The target is a Pseudomonadota protein containing the N-terminal domain of the replicative helicase inhibitor G39P: MSQYRNELLRNAERITRLHQRINETFPFRGENNEKLKEWEEACRTFHQEYDKLAFPGGLEGAYERILDGDTDAMEAAICFLECRPYFFRSGYMFKDILRIANRAPLTPDQRTRYQKVRSAFEAYKASRTATE

The starting binder is a 121-residue nanobody: EVQLVESGGGLVQPGRSLTLSCAASGFTSSITIMTWYRQAPGKQRELVAFIYFVGTNYADSVKGRFTISRDNAKNSIYLQMNSLRPEDTALYYCAALRSSSSPSSFASFYWGQGTQVTVSS

Backbone model:
Amino acid sequence: MSQYRNELLRNAERITRLHQRINETFPFRGENNEKLKEWEEACRTFHQEYDKLAFPGGLEGAYERILDGDTDAMEAAICFLECRPYFFRSGYMFKDILRIANRAPLTPDQRTRYQKVRSAFEAYKASRTATE
Amino acid sequence: EVQLVESGGGLVQPGRSLTLSCAASGFTSSITIMTWYRQAPGKQRELVAFIYFVGTNYADSVKGRFTISRDNAKNSIYLQMNSLRPEDTALYYCAALRSSSSPSSFASFYWGQGTQVTVSS
């Protein structure tokens, strides 16, 4: 059982809450210095935490770790694709990881899961085109 | 502007079953992940199960007894709870992580109010 699915969910929720805090403080930032500082701190916290939350083990260097066959990074990548979490820039990450994981030295189980995700994503794209 | 409404809770004897429902309304874009959480008095919130893009996941304490499912036509998720134990007593609530199609928007996260499940002799 992969611990990364739970981590991905928790981290996506955290990133989303941090972004919501920015939105909550933004309208009041002009009222006084205290409100301005609240908004600035919300922005700083989001920026400071994003890299560590966006991918298990941190986003910096993640794609290299996947391609190099790091056991933890490969499993986290497959879990990311299966979960398809949504947060700031996660759509770019999904497409990047989908491409990169195909080139990684996946185990047979990971390869099967990868193909299932790819099939599901093609069906998703087709369904959006059909309803538009 | 998403609303989540849970139902199906109640008082049941150990070993019995319940089905919880969570109906979503007001959605204007795709929900990517829907989750059941539970919280007993004085305890931390616990993840029970969630549905994601390609699959489902369960807490170890409920595997084999609980099943999460989704009906996209009704914008609803369900939690089938079998072989209930006193330890399953909690307020059960659903959550949704909604994607945004707008380039300037981030995801949104929503909670329901909960439905009480009490398992007692």
């Amino acid at each position: 059982m992969s611990q990364y699915r739970n981590e991905l969910l928790r981290n996506a929720e955290r990133i989303t809450r941090l972004h919501q805090r920015i939105n909550e403080t933004f309208p009041f930032r002009g009222e006084n210095n205290e409100k301005l500082k609240e908004w600035e701190e919300a922005c700083r916290t989001f920026h400071q935490e994003y890299d560590k939350l966006a991918f298990p083990g941190g986003l910096e260097g993640a794609y290299e770790r996947i391609l190099d066959g790091d056991t933890d990074a490969m499993e986290a990548a497959i879990c990311f694709l299966e979960c398809r979490p949504y947060f700031f820039r996660s759509g770019y990450m999904f497409k990047d990881i989908l491409r990169i994981a195909n080139r990684a030295p996946l185990t047979p189980d990971q390869r099967t899961r990868y193909q299932k995700v790819r099939s599901a994503f093609e069906a998703y794209k087709a369904s959006r085109t059909a309803t538009e | 502007e998403v609303q989540l409404v849970e139902s199906g809770g109640g008082l049941v004897q150990p070993g019995r079953s319940l089905t919880l429902s969570c109906a979503a309304s007001g959605f204007t874009s795709s929900i990517t992940i829907m989750t059941w959480y539970r919280q007993a008095p004085g305890k931390q919130r616990e993840l029970v199960a969630f549905i994601y893009f390609v699959g489902t996941n369960y807490a170890d304490s409920v595997k084999g007894r609980f099943t999460i499912s989704r009906d996209n036509a009704k914008n609803s998720i369900y939690l089938q709870m079998n072989s209930l134990r006193p330890e399953d007593t909690a307020l059960y609530y659903c959550a949704a992580l909604r994607s945004s199609s707008s380039p300037s928007s981030f995801a949104s996260f929503y909670w329901g109010q909960g439905t009480q499940v009490t398992v007692s002799s």

The site comprises the target's N-terminal helix, from Arg5 to Gln20, a largely looped stretch from Glu82 to Tyr92, and a helix running from Lys116 to Tyr124. The binder's framework lies against the first helix, its CDR2 spans the three elements, and its CDR1 and CDR3 converge on target Tyr86. Numbering is sequential along each chain, not by an antibody scheme.

All structures and binding effects here are computed rather than measured. Each round compares one mutation with the baseline, the best design so far, and only improvements are carried forward.

## Round 1: Phe106

Mutating phenylalanine 106 to proline yields a binder predicted to grip the target far less firmly than the baseline. This CDR3 ring rests against target His19 and Phe88. The variant cannot be placed reliably, so its contacts are unknown, but proline plausibly both removes packing surface and distorts the loop.

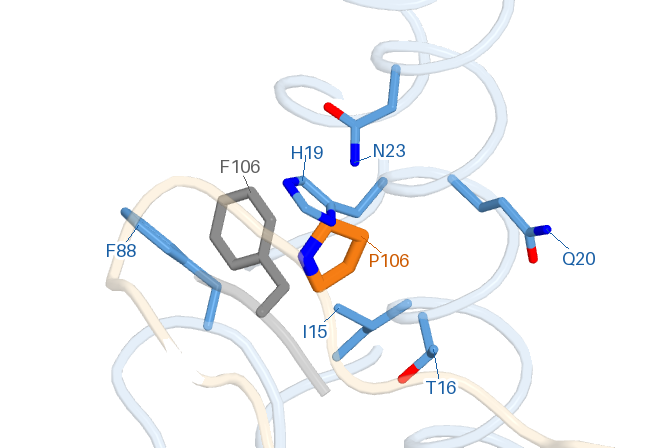
Phenylalanine 106 (gray) to proline (orange), overlaid on the baseline pose, with target residues including His19 and Phe88 in blue. Dashes in these pictures mark polar contacts in a single prediction; the description keeps to bonds found in a majority of the models.

## Round 2: Ala107

The predicted effect of alanine 107 to serine is to weaken binding greatly. The alanine methyl, also in CDR3, sits against target Thr16 and Tyr86. Again the variant has no dependable pose; a hydroxyl may be costly to bury here without a hydrogen-bond partner.

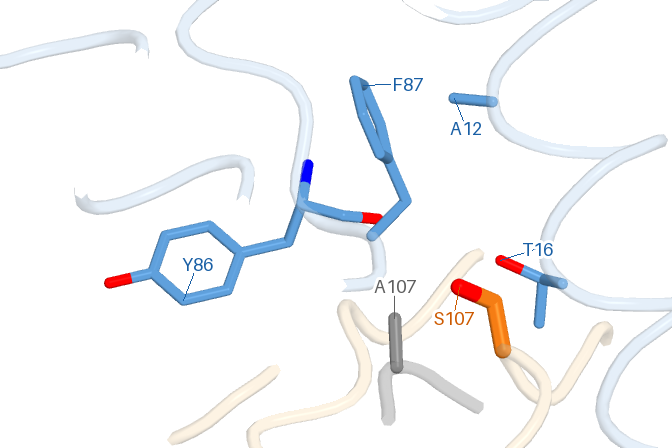
Alanine 107 to serine, overlaid on the baseline pose, near target Ala12, Thr16, Tyr86 and Phe87.

## Round 3: Ala107

For alanine 107 to methionine, computed affinity is lower than the baseline's. Methionine keeps no stable contact with the target, and neighbouring binder Phe106 loses target Phe88. Taken with serine, this suggests a space suited to something both small and nonpolar.

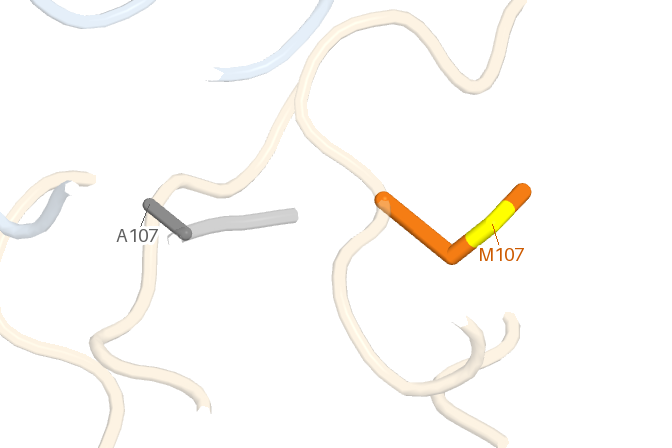
Alanine 107 to methionine, with the old binder overlaid on the new pose and no target residue near enough to draw.

## Round 4: Phe109

Phenylalanine 109 to arginine is a predicted loss for binding. The CDR3 ring lies against target Glu13, and arginine keeps that packing while adding a salt bridge. Among other shifts, however, binder Ala107 leaves target Tyr86. An ion pair must repay the cost of shedding water, and this one may not.

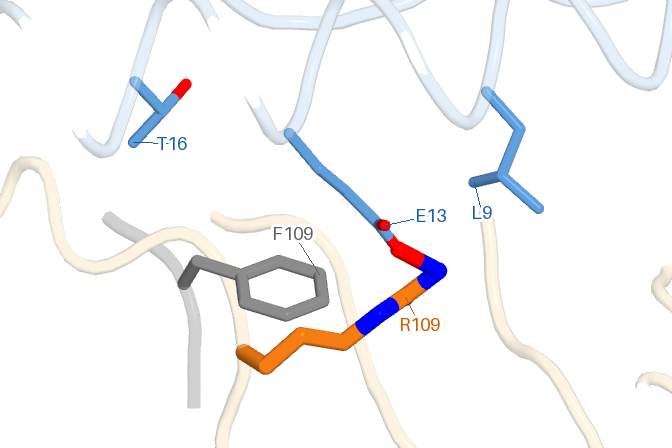
Phenylalanine 109 to arginine, beside target Leu9, Glu13 and Thr16.

## Round 5: Arg98

With arginine 98 mutated to valine, predicted affinity rises, and this becomes the baseline. The CDR3 arginine has no persistent target contact, and valine only grazes target Tyr86. Elsewhere, binder Thr32 gains a hydrogen bond to the backbone of target Arg84, while binder Phe106 loses target Phe88. The benefit is probably indirect, perhaps because a β-branched residue steadies the base of the loop.

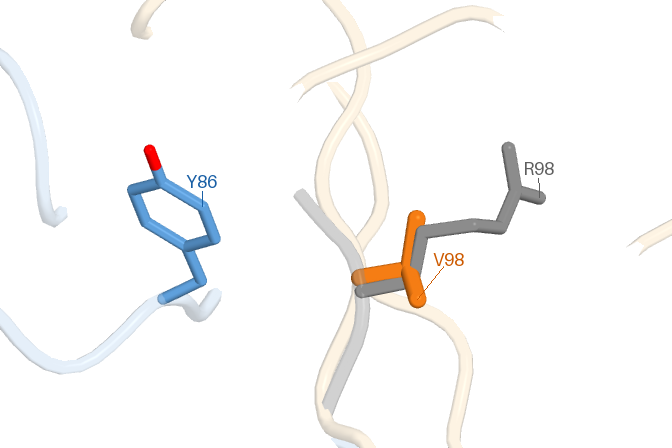
Arginine 98 to valine, near target Tyr86.

## Round 6: Phe109

Phenylalanine 109 to leucine produces tighter modelled binding and is carried forward with Val98. Leucine lies against target Glu13 just as the ring does, so the contacts do not explain the gain. A smaller, uncharged side chain may simply fit the helix more comfortably.

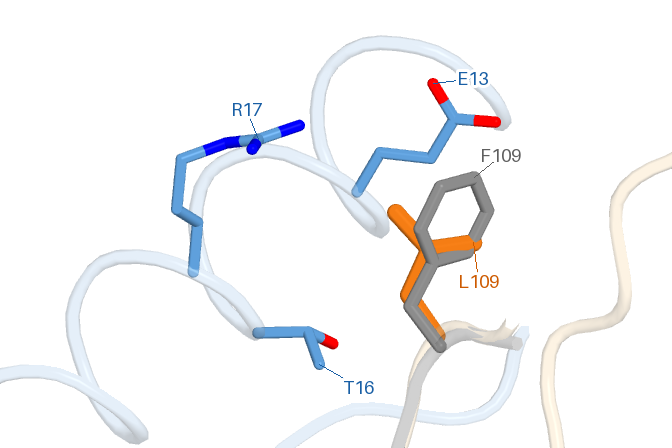
Phenylalanine 109 to leucine, beside target Glu13, Thr16 and Arg17.

## Round 7: Val54

Valine 54 to alanine gives a binder expected to hold the target much less firmly. This CDR2 position keeps its main-chain hydrogen bond and packing with target Glu82, but alanine no longer reaches target Lys116 and Val117. The binder's CDR1 also loses contacts with target Arg84 and Tyr86. Valine's methyl groups seem to brace the binder against the later helix.

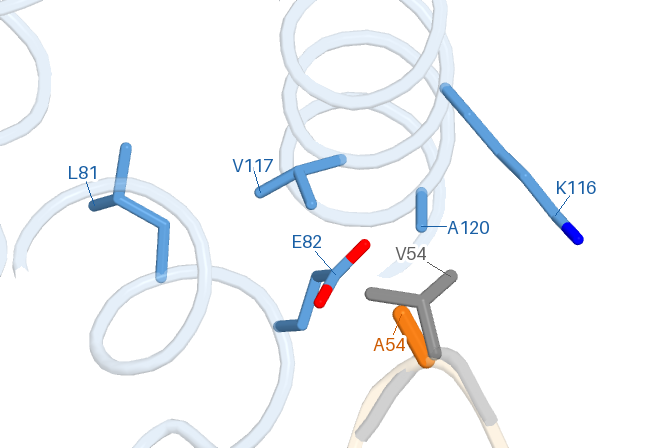
Valine 54 to alanine, among target residues including Glu82, Lys116 and Val117.

## Round 8: Phe53

Phenylalanine 53 to tryptophan weakens predicted binding. The phenyl ring sits among target Arg84, Ala120, Phe121 and Tyr124. The indole picks up target Phe94 and Val117 but gives up Tyr124, and binder Ser30 and Thr32 lose their hydrogen bonds to the target loop. The larger ring may fit only by unsettling nearby CDR1.

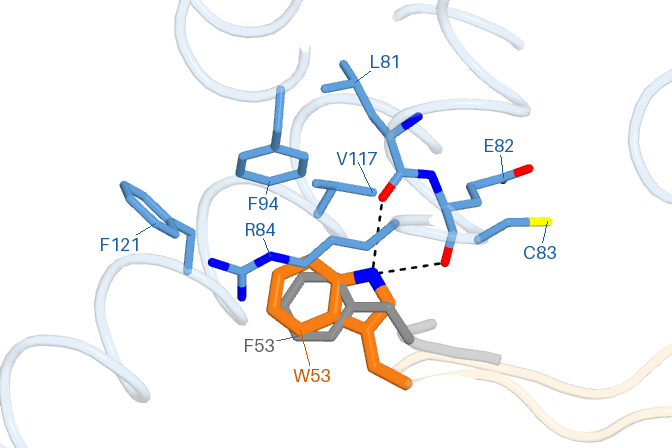
Phenylalanine 53 to tryptophan, among target residues including Arg84, Phe94, Val117 and Phe121.

## Round 9: Tyr52

For tyrosine 52 to phenylalanine, computed affinity is similar, so tyrosine stays. Removing the hydroxyl removes a hydrogen bond to target Arg5, but this CDR2 ring still lies against target Arg5, Glu82 and Cys83. That bond apparently adds little, perhaps because water can replace it.

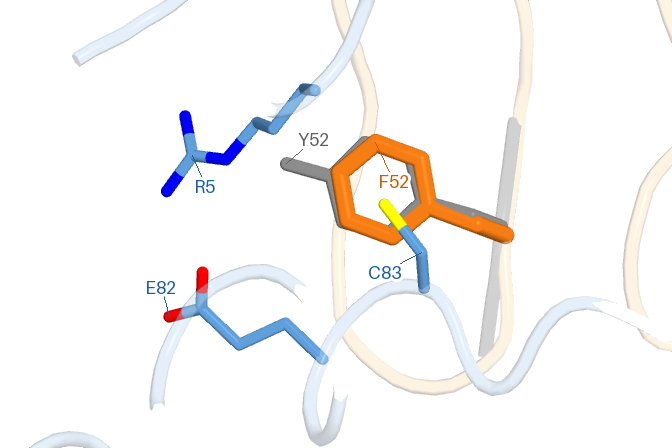
Tyrosine 52 to phenylalanine, beside target Arg5, Glu82 and Cys83.

## Round 10: Phe50

Phenylalanine 50 to histidine is a large loss for predicted binding. The CDR2 phenylalanine covers target Arg5, Asn6 and Leu9, whereas histidine retains only Leu9, which in turn loses contact with binder Leu47. A smaller, more polar ring is probably a poor cover for this hydrophobic patch of helix.

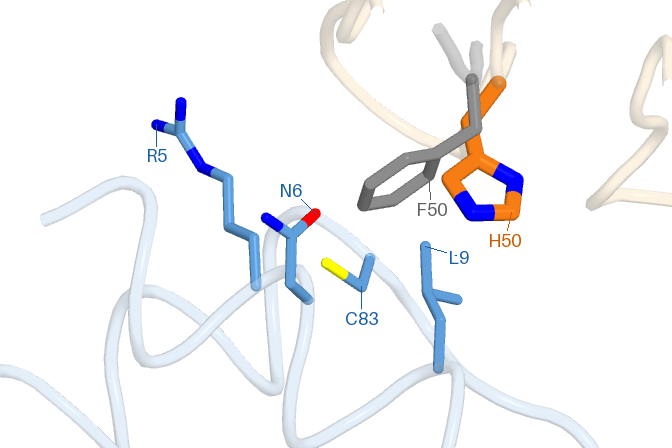
Phenylalanine 50 to histidine, beside target Arg5, Asn6, Leu9 and Cys83.

## Round 11: Phe106

With phenylalanine 106 mutated to leucine, modelled affinity holds steady. In this baseline the ring contacts target His19, and leucine reaches both His19 and Phe88, although binder Ser30 loses its hydrogen bond to target Tyr86. Set beside proline, this suggests that hydrophobic bulk on an ordinary backbone suffices, aromatic or not.

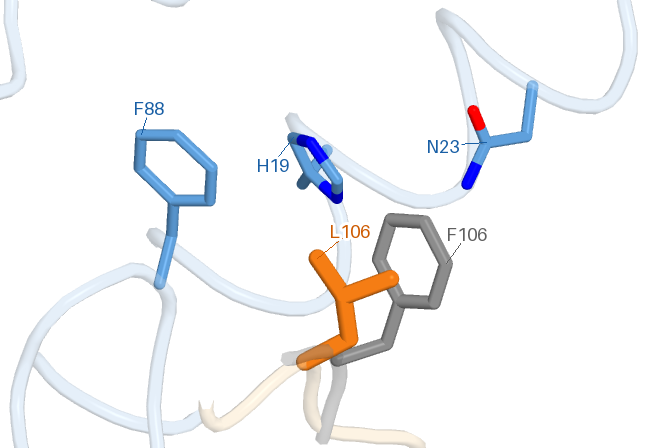
Phenylalanine 106 to leucine, near target His19, Asn23 and Phe88.

## Round 12: Ser108

Serine 108 to alanine produces about equivalent predicted binding. Either side chain only brushes target Thr16, and no other contact changes. The hydroxyl at this CDR3 position appears dispensable.

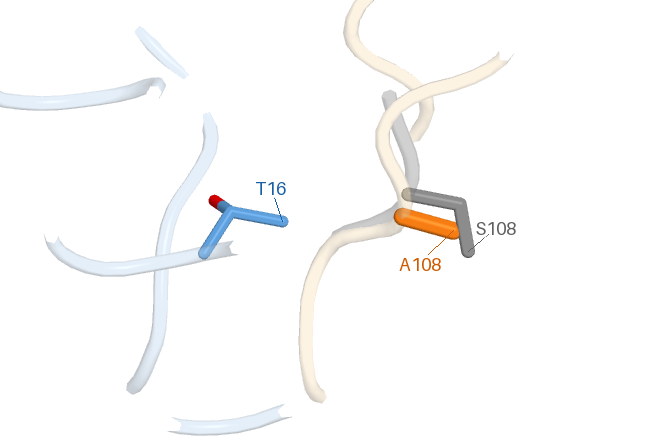
Serine 108 to alanine, near target Thr16.

## Round 13: Thr32

Threonine 32 to glycine yields a binder predicted to grip more firmly, and it joins Val98 and Leu109 in the baseline. The CDR1 threonine hydrogen-bonds to the backbone of target Arg84 and leans on target Tyr86. Glycine loses the bond and scarcely meets the ring, but binder Ser30 now packs against it. Glycine's small size and backbone freedom may let the loop settle with less strain.

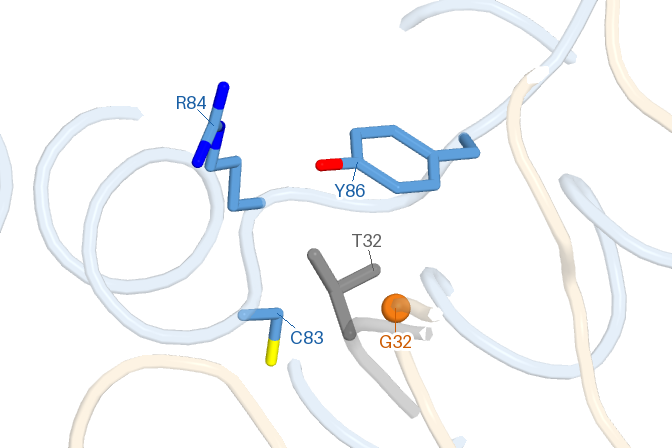
Threonine 32 to glycine, near target Cys83, Arg84 and Tyr86.

## Round 14: Ser108

Serine 108 to arginine leaves computed binding essentially as it is. Arginine, like serine, makes only glancing contact with target Thr16. Tolerance of both alanine and a long, charged residue suggests that the position faces mostly solvent.

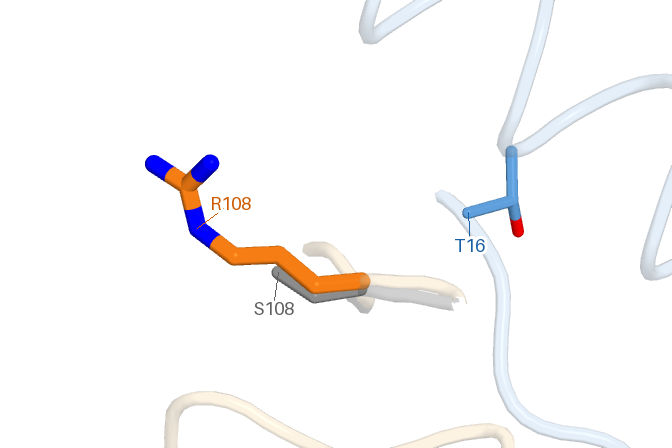
Serine 108 to arginine, near target Thr16.

## Round 15: Ser105

For serine 105 to arginine, predicted affinity is close to the baseline's. This CDR3 residue keeps its main-chain hydrogen bond with target Arg89, while trading a bond to the backbone of target Gly91 for packing against Tyr92. The exchange may be even, or the side chain may matter little.

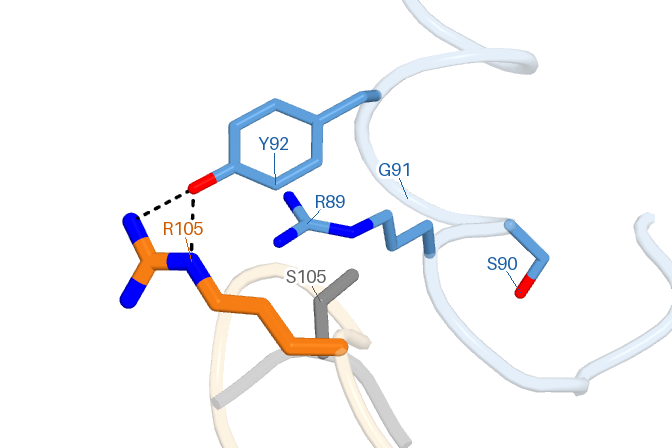
Serine 105 to arginine, beside target Arg89, Ser90, Gly91 and Tyr92.

## Round 16: Tyr52

Tyrosine 52 to methionine is neutral for modelled binding. The hydrogen bond to target Arg5 goes again, while packing against target Arg5, Glu82 and Cys83 survives. Together with phenylalanine, this argues that filling the space matters more than either the hydroxyl or the ring.

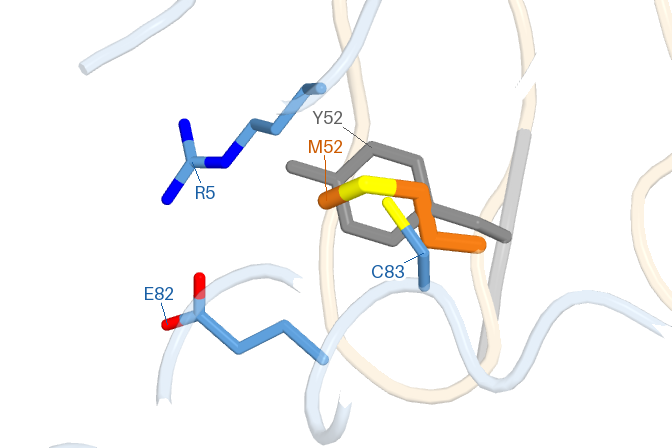
Tyrosine 52 to methionine, beside target Arg5, Glu82 and Cys83.

## Round 17: Leu97

With leucine 97 mutated to isoleucine, expected affinity stays level. Leucine, at the start of CDR3, contacts target Glu13 and Thr16; isoleucine keeps Glu13 and exchanges Thr16 for Ala12 and Tyr86. The isomers presumably bury comparable surface in different directions.

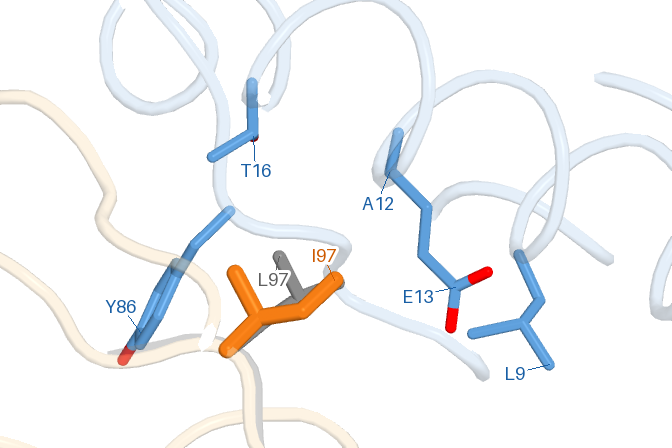
Leucine 97 to isoleucine, among target Leu9, Ala12, Glu13, Thr16 and Tyr86.

## Round 18: Phe106

Phenylalanine 106 to leucine, now on the baseline carrying Gly32, again produces about equivalent predicted binding. Here the ring contacts target His19 and Phe88, and leucine keeps only Phe88. Which neighbour it touches seems less important than having a sizeable hydrophobic residue there.

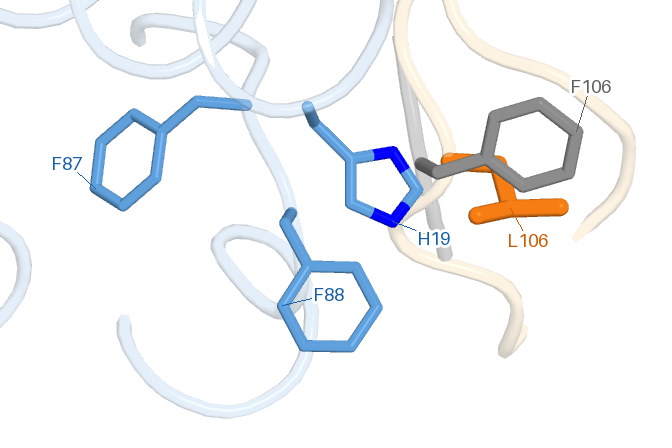
Phenylalanine 106 to leucine, near target His19, Phe87 and Phe88.

## The final design

The best design combines threonine 32 to glycine, arginine 98 to valine and phenylalanine 109 to leucine, and its predicted binding is far better than the start's: EVQLVESGGGLVQPGRSLTLSCAASGFTSSIGIMTWYRQAPGKQRELVAFIYFVGTNYADSVKGRFTISRDNAKNSIYLQMNSLRPEDTALYYCAALVSSSSPSSFASLYWGQGTQVTVSS

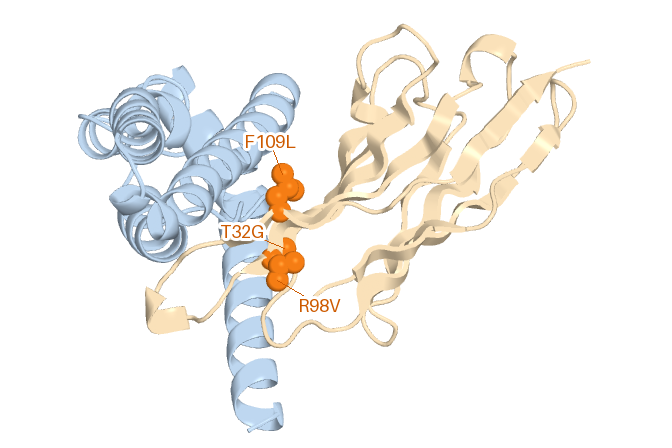
The final complex, with the target pale blue, the binder pale orange and the side chains that differ from the start as orange spheres.

## What this target wants

The predictions favor a closely fitted, hydrophobic CDR2: Phe50 over target Leu9, Phe53 between target Arg84 and the later helix, and Val54 against target Lys116 and Val117. The backbone at binder positions 53 and 54 hydrogen-bonds to target Glu82. Position 52 accepts tyrosine, phenylalanine or methionine.

In CDR3, they favor phenylalanine or leucine at 106 beside target His19 and Phe88, a small alanine at 107 against target Tyr86, and leucine at 109 along target Glu13. Valine at 98 and, in CDR1, glycine at 32 are preferred despite little direct contact, possibly for loop shape. Binder positions 97, 105 and 108 tolerate the replacements tried.

The predictions argue most strongly against histidine at 50, alanine at 54, proline at 106 and serine at 107. They also disfavor extra bulk at 53 or 107, and arginine at 109 despite its salt bridge. On this surface, well-sized nonpolar side chains appear to count for more than added polar interactions.